User: How does this nanobody sit on its target, a bacterial DUF493 domain-containing protein?

Target: MSDDLLLRLKEKLDEHHSFPCPYTFKFIVPLAKFAEMVELLKGFKFTTRESRTGKYISFTAELHMESSERVISIYRAAASIEGLIAL

Starting nanobody: EVQLVESGGGLVQPGGSLRLSCAASGFTSDFYQDSWVRQAPGKGLEWIGRILFLGLADYNPSLQSLVTISRDNSKNTLYLQMNSLRAEDTATYYCARLEVTDDDPYYYWGQGTTVTVSS

A model of the two together, with the target as the first chain:
């Protein structure tokens, strides 16, 4: 995600959410990026599901987010992972 | 049977506006990303933009001022609004869905709708 896209996302988050609130992240990564994704979500509870072929893993995490800035920081970190799909 | 069907193409005068629709049916996953792509005659594919979660739209920078992508979830329909159309916007316009299920991520494509910008 570009910096411009993340700014527009922050505006949408602030318009549609009352922080602090629960926020659900869903990320799909290639299997090779499993460890990077686990490190990004270190300290948070999440669930995973491997694709039928084993080529991809989905991560789902419902986190208590203090602010839209915290949500954006997670999306920014996730954007550095090659092949990541944010849903 | 999954299906994406574009509609709303046709002949439009330079400077005009047009709204294209893409109706989705048969999809069972809640996890997907929808996009618009176009192909001018004799040219390669050009990405227009995609709609993300929360209704956020991500655009090709060269087209951002001319297009708006939106979605009506109650109709399961994706829209592309185009303004200030020029002859170079003549193309076949496709919607595409990247769907995530139990399998690997997979792209589905519509058949396209043709837009001709001519005086």
């Amino acid at each position: 995600m570009s910096d411009d896209l993340l700014l527009r996302l922050k505006e949408k988050l602030d318009e549609h959410h009352s922080f602090p609130c629960p926020y659900t992240f869903k990320f799909i990564v290639p299997l090779a990026k499993f460890a990077e994704m686990v490190e990004l979500l270190k300290g948070f509870k999440f669930t995973t599901r491997e694709s039928r072929t084993g080529k991809y893993i989905s991560f789902t995490a419902e986190l208590h987010m203090e602010s839209s800035e915290r949500v954006i920081s997670i999306y920014r970190a996730a954007a550095s992972i090659e092949g990541l799909i944010a849903l | 049977e999954v299906q994406l069907v574009e509609s709303g193409g046709g002949l439009v005068q330079p400077g005009g506006s047009l709204r294209l629709s893409c109706a989705a049916s048969g999809f069972t996953s809640d996890f997907y990303q929808d996009s618009w792509v176009r192909q001018a005659p004799g040219k390669g594919l050009e990405w227009i933009g995609r709609i993300l979660f929360l209704g956020l739209a991500d655009y090709n920078p060269s087209l951002q001022s001319l297009v708006t992508i939106s979605r009506d979830n109650s109709k399961n329909t994706l829209y592309l609004q185009m303004n200030s159309l020029r002859a170079e916007d003549t193309a076949t316009y496709y919607c595409a869905r990247l769907e995530v299920t139990d399998d690997d991520p997979y792209y589905y494509w519509g058949q396209g709708t043709t837009v001709t910008v001519s005086s």

Expert: The structures and the effects of each mutation are all computed predictions, not measurements. Numbering runs sequentially along each chain, with no antibody scheme.

The binder's CDR2 makes mostly hydrophobic contacts. Its L52, L54, L56 and D58 lie along the target helix carrying L5, R8, L9 and L13, while F53 reaches target L9, Y75, A86 and L87. In CDR3, V100 and P105 rest on target I28, Y56, I85 and L87, and the aspartates between them face the target stretch from R49 to Y56. In CDR1, F31 touches target K26 and L87, and Q33 hydrogen-bonds to the backbone of target A86. This design is our first baseline.

User: The first round is V100→I, at the valine touching target I28 and L87. What is it likely to do to binding?

Expert: Likely diminish it. The variant has no reliably predicted pose, so its contacts are unknown. Isoleucine adds just one carbon, which suggests there is little spare room here.

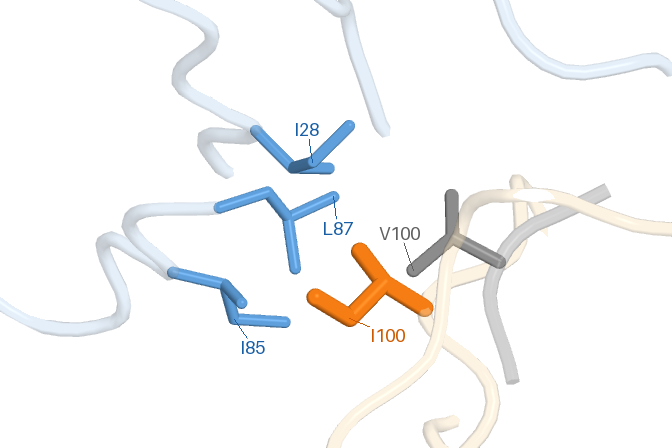
V100→I overlaid on the baseline pose near target I28, I85 and L87, with the old side chain gray, the new one orange and target residues blue. Only one of the repeated predictions is pictured each time, with dashes for its possible hydrogen bonds; the description keeps to bonds found in a majority of the models.

User: Binder P105 rests against target Y56 and I85. Is predicted binding lower or higher after P105→I?

Expert: Lower, and the binder cannot be placed with confidence. Isoleucine is hydrophobic but lacks the ring with which proline restricts the backbone, so CDR3 may lose some of its shape.

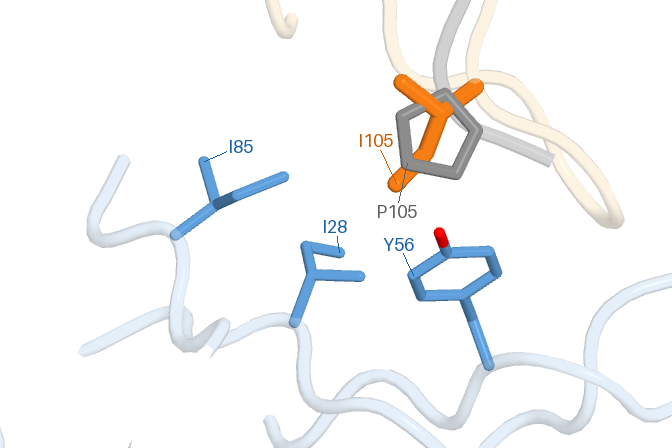
P105→I overlaid on the baseline pose, with target I28, Y56 and I85.

User: Is binding lost with P105→F, which offers those same target residues an aromatic ring?

Expert: Yes, predicted binding declines, again without a dependable pose. Both larger hydrophobes fall short, so proline's compactness or rigidity probably matters more than added nonpolar surface.

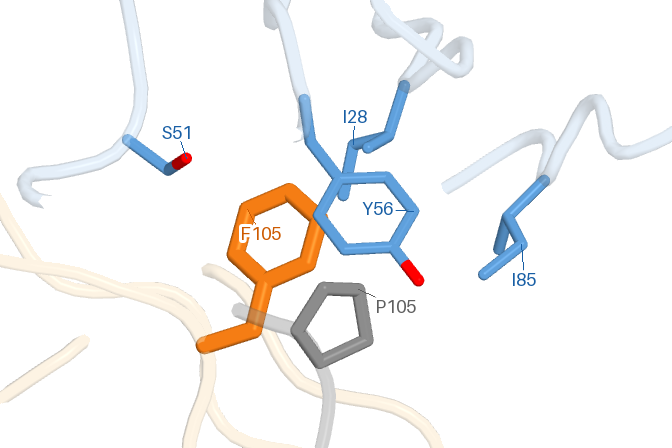
P105→F beside target I28, S51, Y56 and I85.

User: Binder D104 hydrogen-bonds to target S51 and T53 and lies against T53, K55 and Y56. Is D104→N predicted to improve on the baseline?

Expert: No, it is a step backward, and the pose is uncertain. Asparagine keeps the size but drops the charge and turns an acceptor into a donor. The target's two hydroxyls and nearby lysine may prefer a carboxylate.

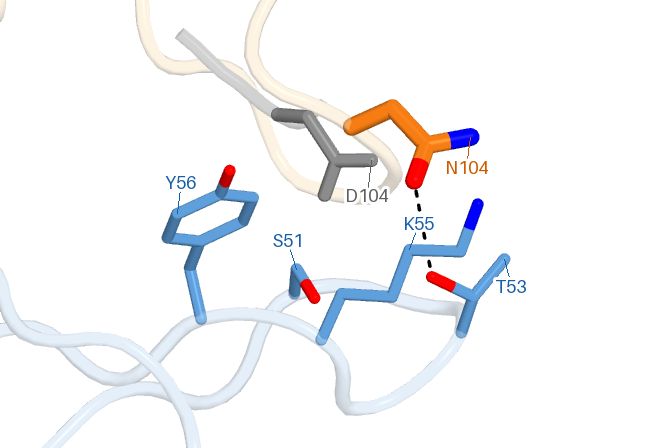
D104→N among target S51, T53, K55 and Y56.

User: The binder's L56 contacts target L5, R8 and L9. What is L56→Y likely to do?

Expert: Likely weaken binding. No trustworthy pose emerges, but a bulky ring with a polar tip plausibly fits this helical surface less well than leucine does.

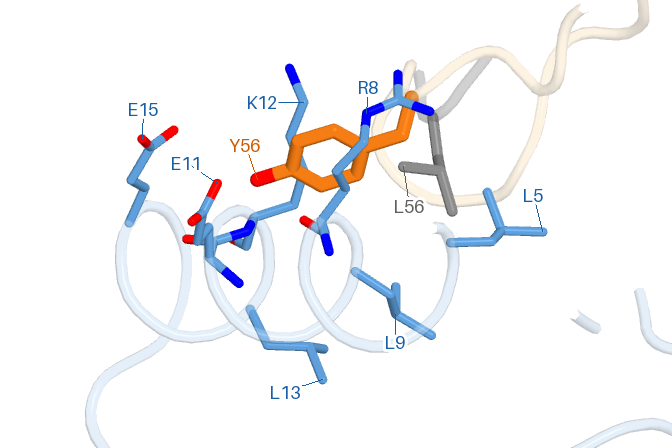
Binder L56→Y overlaid on the baseline pose, with target residues including L5, R8, L9 and K12.

User: Binder A57 hydrogen-bonds through its backbone to target R8. Is modelled binding lower or higher after A57→T?

Expert: Much higher, and this variant becomes the baseline. T57 keeps the same backbone bond, and the main contact changes are in CDR3. Binder D103 gains salt bridges to target K26 and R49 and touches I28, while binder D104 leaves target Y56. The β-branched threonine may steady CDR2, but its own contacts don't explain so large a gain.

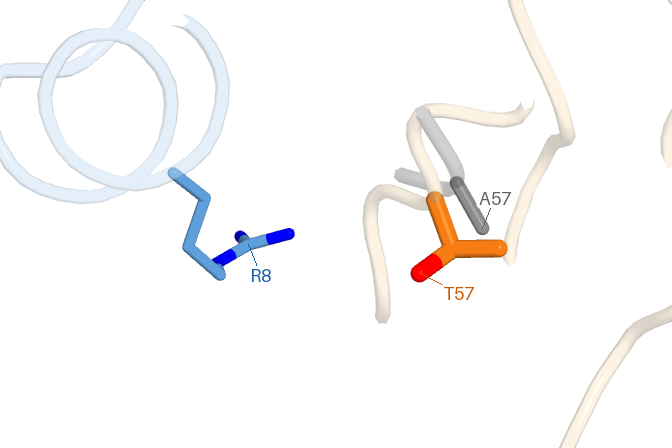
A57→T next to target R8.

User: In this baseline, binder V100 touches target L87. Is binding lost with V100→Y?

Expert: Yes, predicted binding falls sharply, leaving no reliable pose. As with isoleucine, the likely trouble is extra bulk at a site suited to valine.

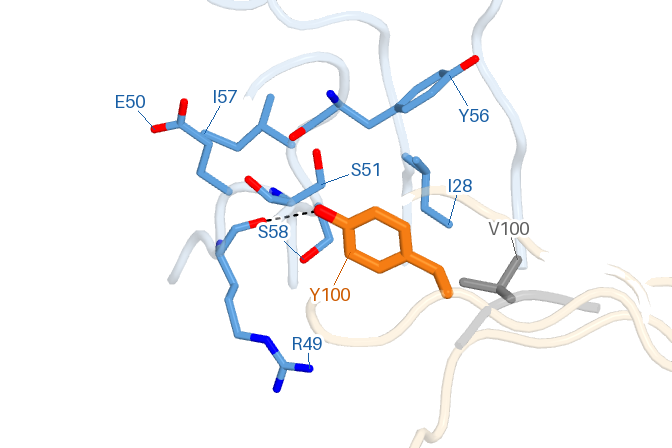
V100→Y with target residues including I28, R49, S51 and Y56.

User: Binder L54 now lies against target K12 and L13. Is L54→D predicted to be an improvement?

Expert: No, it is a large step backward, with no clear placement of the binder. Aspartate could in principle pair with the lysine, but losing nonpolar contact with target L13 and the carbon chain of K12 probably costs more.

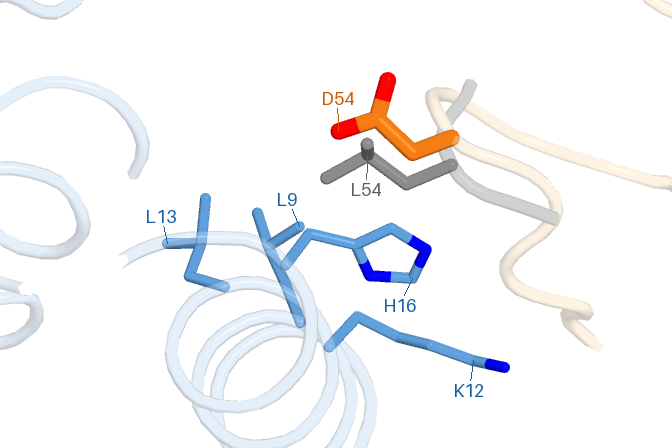
L54→D overlaid on the baseline pose, with target L9, K12, L13 and H16.

User: Binder F31 currently touches target L87. What is F31→D likely to do to binding?

Expert: Likely enhance it, so D31 joins T57 in the baseline. The aspartate still touches target L87 and now lies against K26, forming a salt bridge. Binder D103 gives up target K26, I28 and R49 to pair with R52, and binder D104 regains target Y56. The new charge pair is a plausible source of the gain, since it comes without losing the L87 contact.

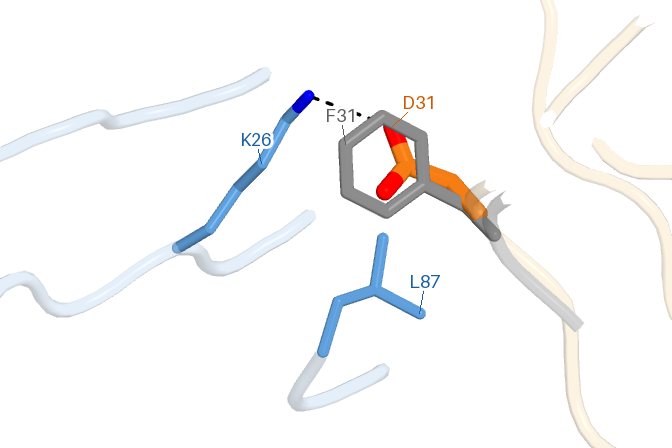
F31→D beside target K26 and L87.

User: Back at binder L54, on target K12 and L13, is predicted binding lower or higher after L54→Q?

Expert: Much lower. The binder shifts, with Q54 touching target Y23 and hydrogen-bonding to the backbone of T24. Binder F53 leaves target M1, L9 and Y75 for K26, while binder D31 reaches target R49 and binder L52 reaches target L87. Neutral glutamine and charged aspartate both fare badly, which points to a need for hydrophobic packing here.

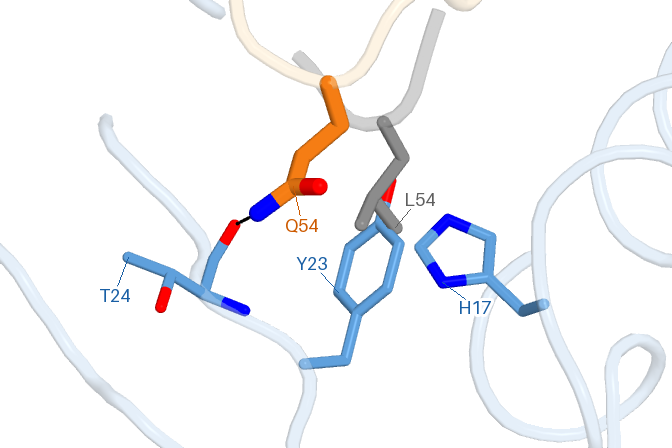
L54→Q with the old binder overlaid on the new pose, near target H17, Y23 and T24.

User: Binder D102 has a salt bridge to target R49 and a backbone-to-backbone hydrogen bond with R52. Is binding lost with D102→E?

Expert: No, it is predicted to be preserved, and the baseline keeps D102. Glutamate retains the backbone bond and moves its salt bridge to target R52. With two arginines nearby, either length of acid can apparently find a partner.

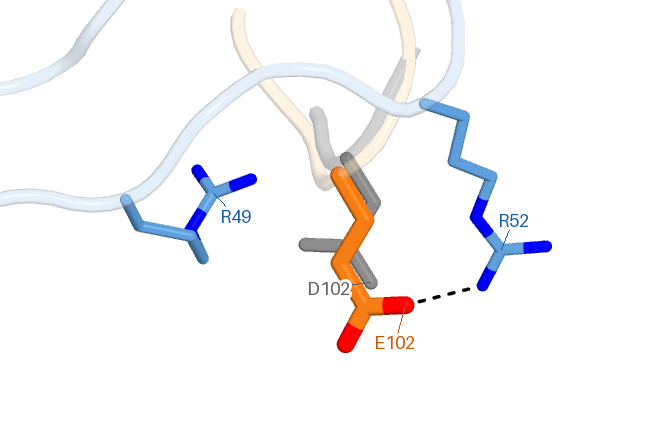
D102→E with target R49 and R52.

User: Binder F53 sits among target M1, L9, Y75, A86 and L87. Is F53→M predicted to beat the baseline?

Expert: No, it falls behind. Methionine touches the same residues, and binder T101 adds a backbone hydrogen bond to target R49. The contacts alone don't explain the decline, though a rigid, flat ring may fill this hydrophobic site better than a flexible chain.

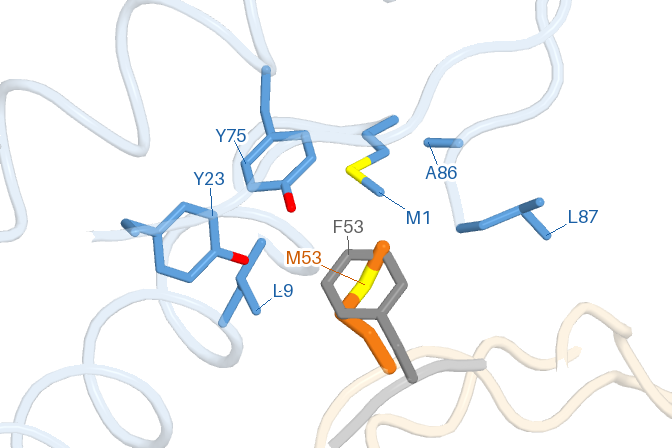
F53→M among target M1, L9, Y23, Y75, A86 and L87.

User: What is D104→F likely to do? It replaces the aspartate bonded to target S51 and T53 and touching K55 and Y56.

Expert: Likely diminish binding greatly. The ring lies across target I28, R49 to S51 and Y56 to S58, but the aspartate's hydrogen bonds are gone. Binder Q33 takes over from D31 against target L87, and binder T101 bonds through its backbone to target R49. Broad contact seems a poor substitute for a specific polar fit.

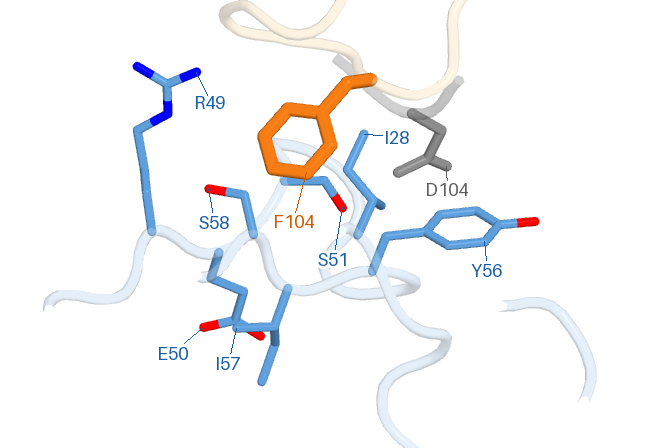
D104→F with target residues including I28, R49, S51, Y56 and S58.

User: Binder D103 forms a salt bridge with target R52. Is expected binding lower or higher after D103→G?

Expert: Neither; it is essentially the same, and the baseline stands. Glycine only grazes target I28, S51 and Y56. Binder D104 gains hydrogen bonds to the backbone of target R52 and T53 but leaves Y56, and binder F53 leaves target M1. The salt bridge may be dispensable, or the new bonds may offset its loss.

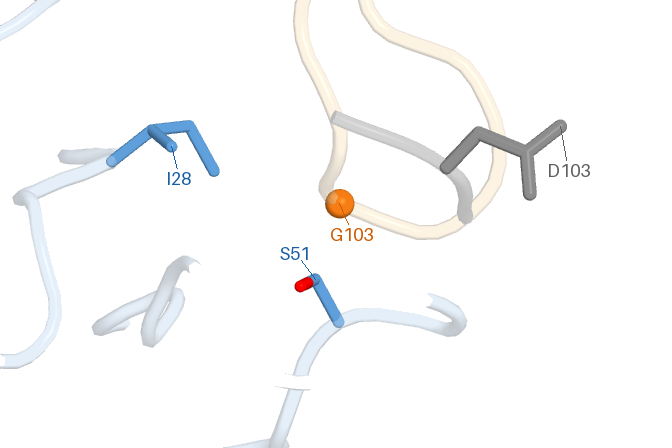
D103→G with the old binder overlaid on the new pose, near target I28 and S51.

User: Binder V100 rests on both target I28 and L87 in this baseline. Is binding lost with V100→M?

Expert: Yes, modelled binding declines. Methionine keeps target I28 but trades L87 for the polar S51, so the longer chain seems to overshoot the hydrophobic patch. Like isoleucine and tyrosine, it argues for a compact residue here.

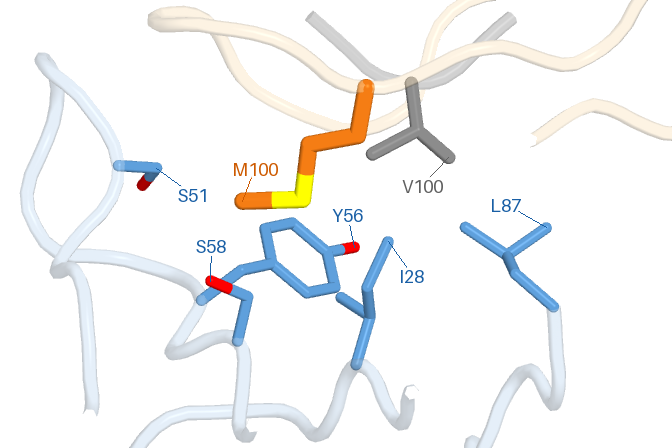
V100→M with target I28, S51, Y56, S58 and L87.

User: Binder D58 lies against target L5. Is D58→I predicted to be an improvement?

Expert: No, a step backward. Isoleucine still touches target L5, but binder F53 loses target M1. Although a hydrophobe looks a natural partner for leucine, it may disturb how the target's N-terminus settles against CDR2.

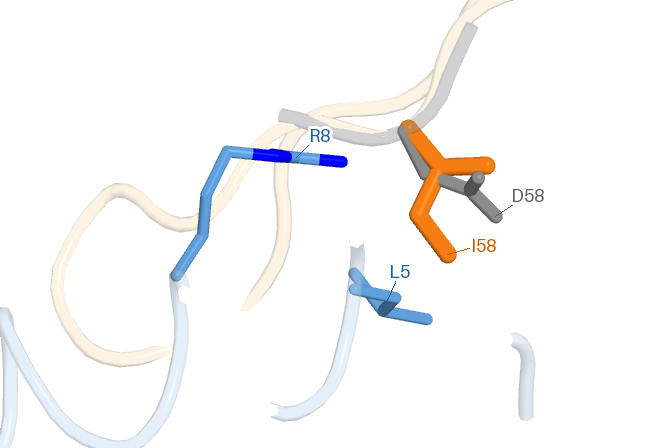
D58→I beside target L5 and R8.

User: Returning to binder D104 and its hydrogen bonds with target S51 and T53, what is D104→R likely to do?

Expert: Likely weaken binding severely. Arginine merely touches target T53. Binder D102 and D103 both lose their links to target R52, with D103 turning to target S58. A long, positive side chain probably suits this basic loop poorly, and it shares with asparagine and phenylalanine the lack of a carboxylate.

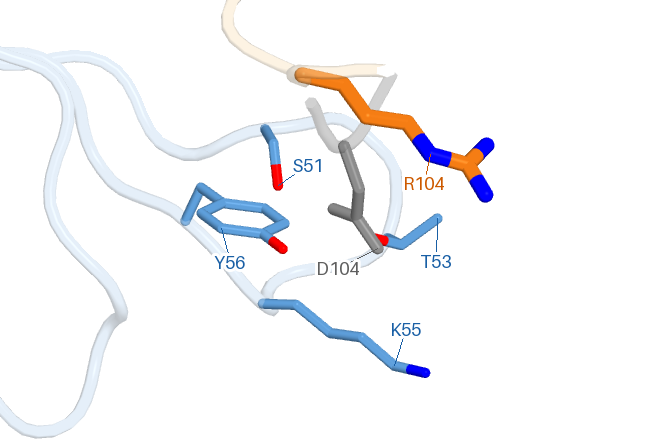
D104→R among target S51, T53, K55 and Y56.

User: Is predicted binding lower or higher after D58→L, at the aspartate touching target L5?

Expert: Much lower. Leucine hardly reaches target L5, and binder F53 again loses target M1. Both hydrophobic replacements fare worse, so aspartate's size or polarity may matter, although these small contact changes don't account for so steep a drop.

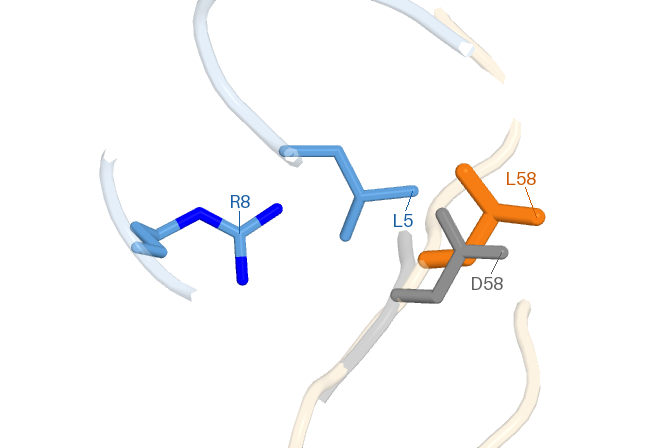
D58→L beside target L5 and R8.

User: Binder T57 has its backbone hydrogen bond to target R8. Is binding lost with T57→H?

Expert: Yes, predicted binding declines, though the bond remains. Alanine, threonine and histidine all make it, so threonine's advantage presumably lies elsewhere, perhaps in shaping the local backbone.

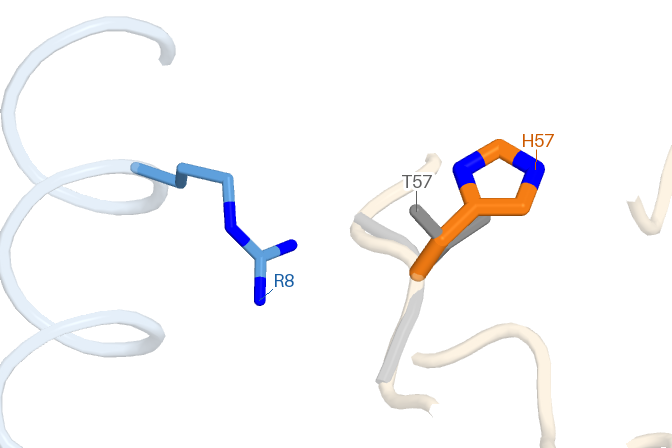
T57→H next to target R8.

User: Which design ranks best overall?

Expert: The F31→D/A57→T variant. It ranks far above the start, and its interface is predicted with moderate confidence.

Final nanobody: EVQLVESGGGLVQPGGSLRLSCAASGFTSDDYQDSWVRQAPGKGLEWIGRILFLGLTDYNPSLQSLVTISRDNSKNTLYLQMNSLRAEDTATYYCARLEVTDDDPYYYWGQGTTVTVSS

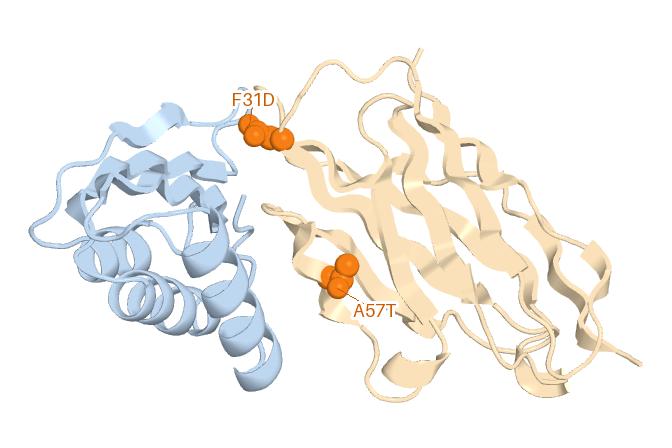
The whole final complex, with the target pale blue, the binder pale orange and the F31→D/A57→T side chains as orange spheres.

User: What does this target want from a binder?

Expert: The predictions favor well-fitted hydrophobes on its nonpolar patches and acids beside its basic strand and loop residues. In CDR2, that means aromatic F53 against target L9, Y75 and L87, with binder L54 and L56 along the N-terminal helix. Threonine at 57 and aspartate at 58 are also preferred, for reasons the contacts leave unclear.

In CDR3, they favor compact V100 and P105 over target I28, Y56, I85 and L87, and aspartate at 104 to hydrogen-bond with target S51 and T53. In CDR1, they favor aspartate at 31 opposite target K26. Binder positions 102 and 103 are more forgiving, accepting glutamate and glycine respectively.

The predictions argue against enlarging binder positions 56, 100 or 105, making 54 polar, making 58 hydrophobic, or giving up the ring at 53 or the carboxylate at 104.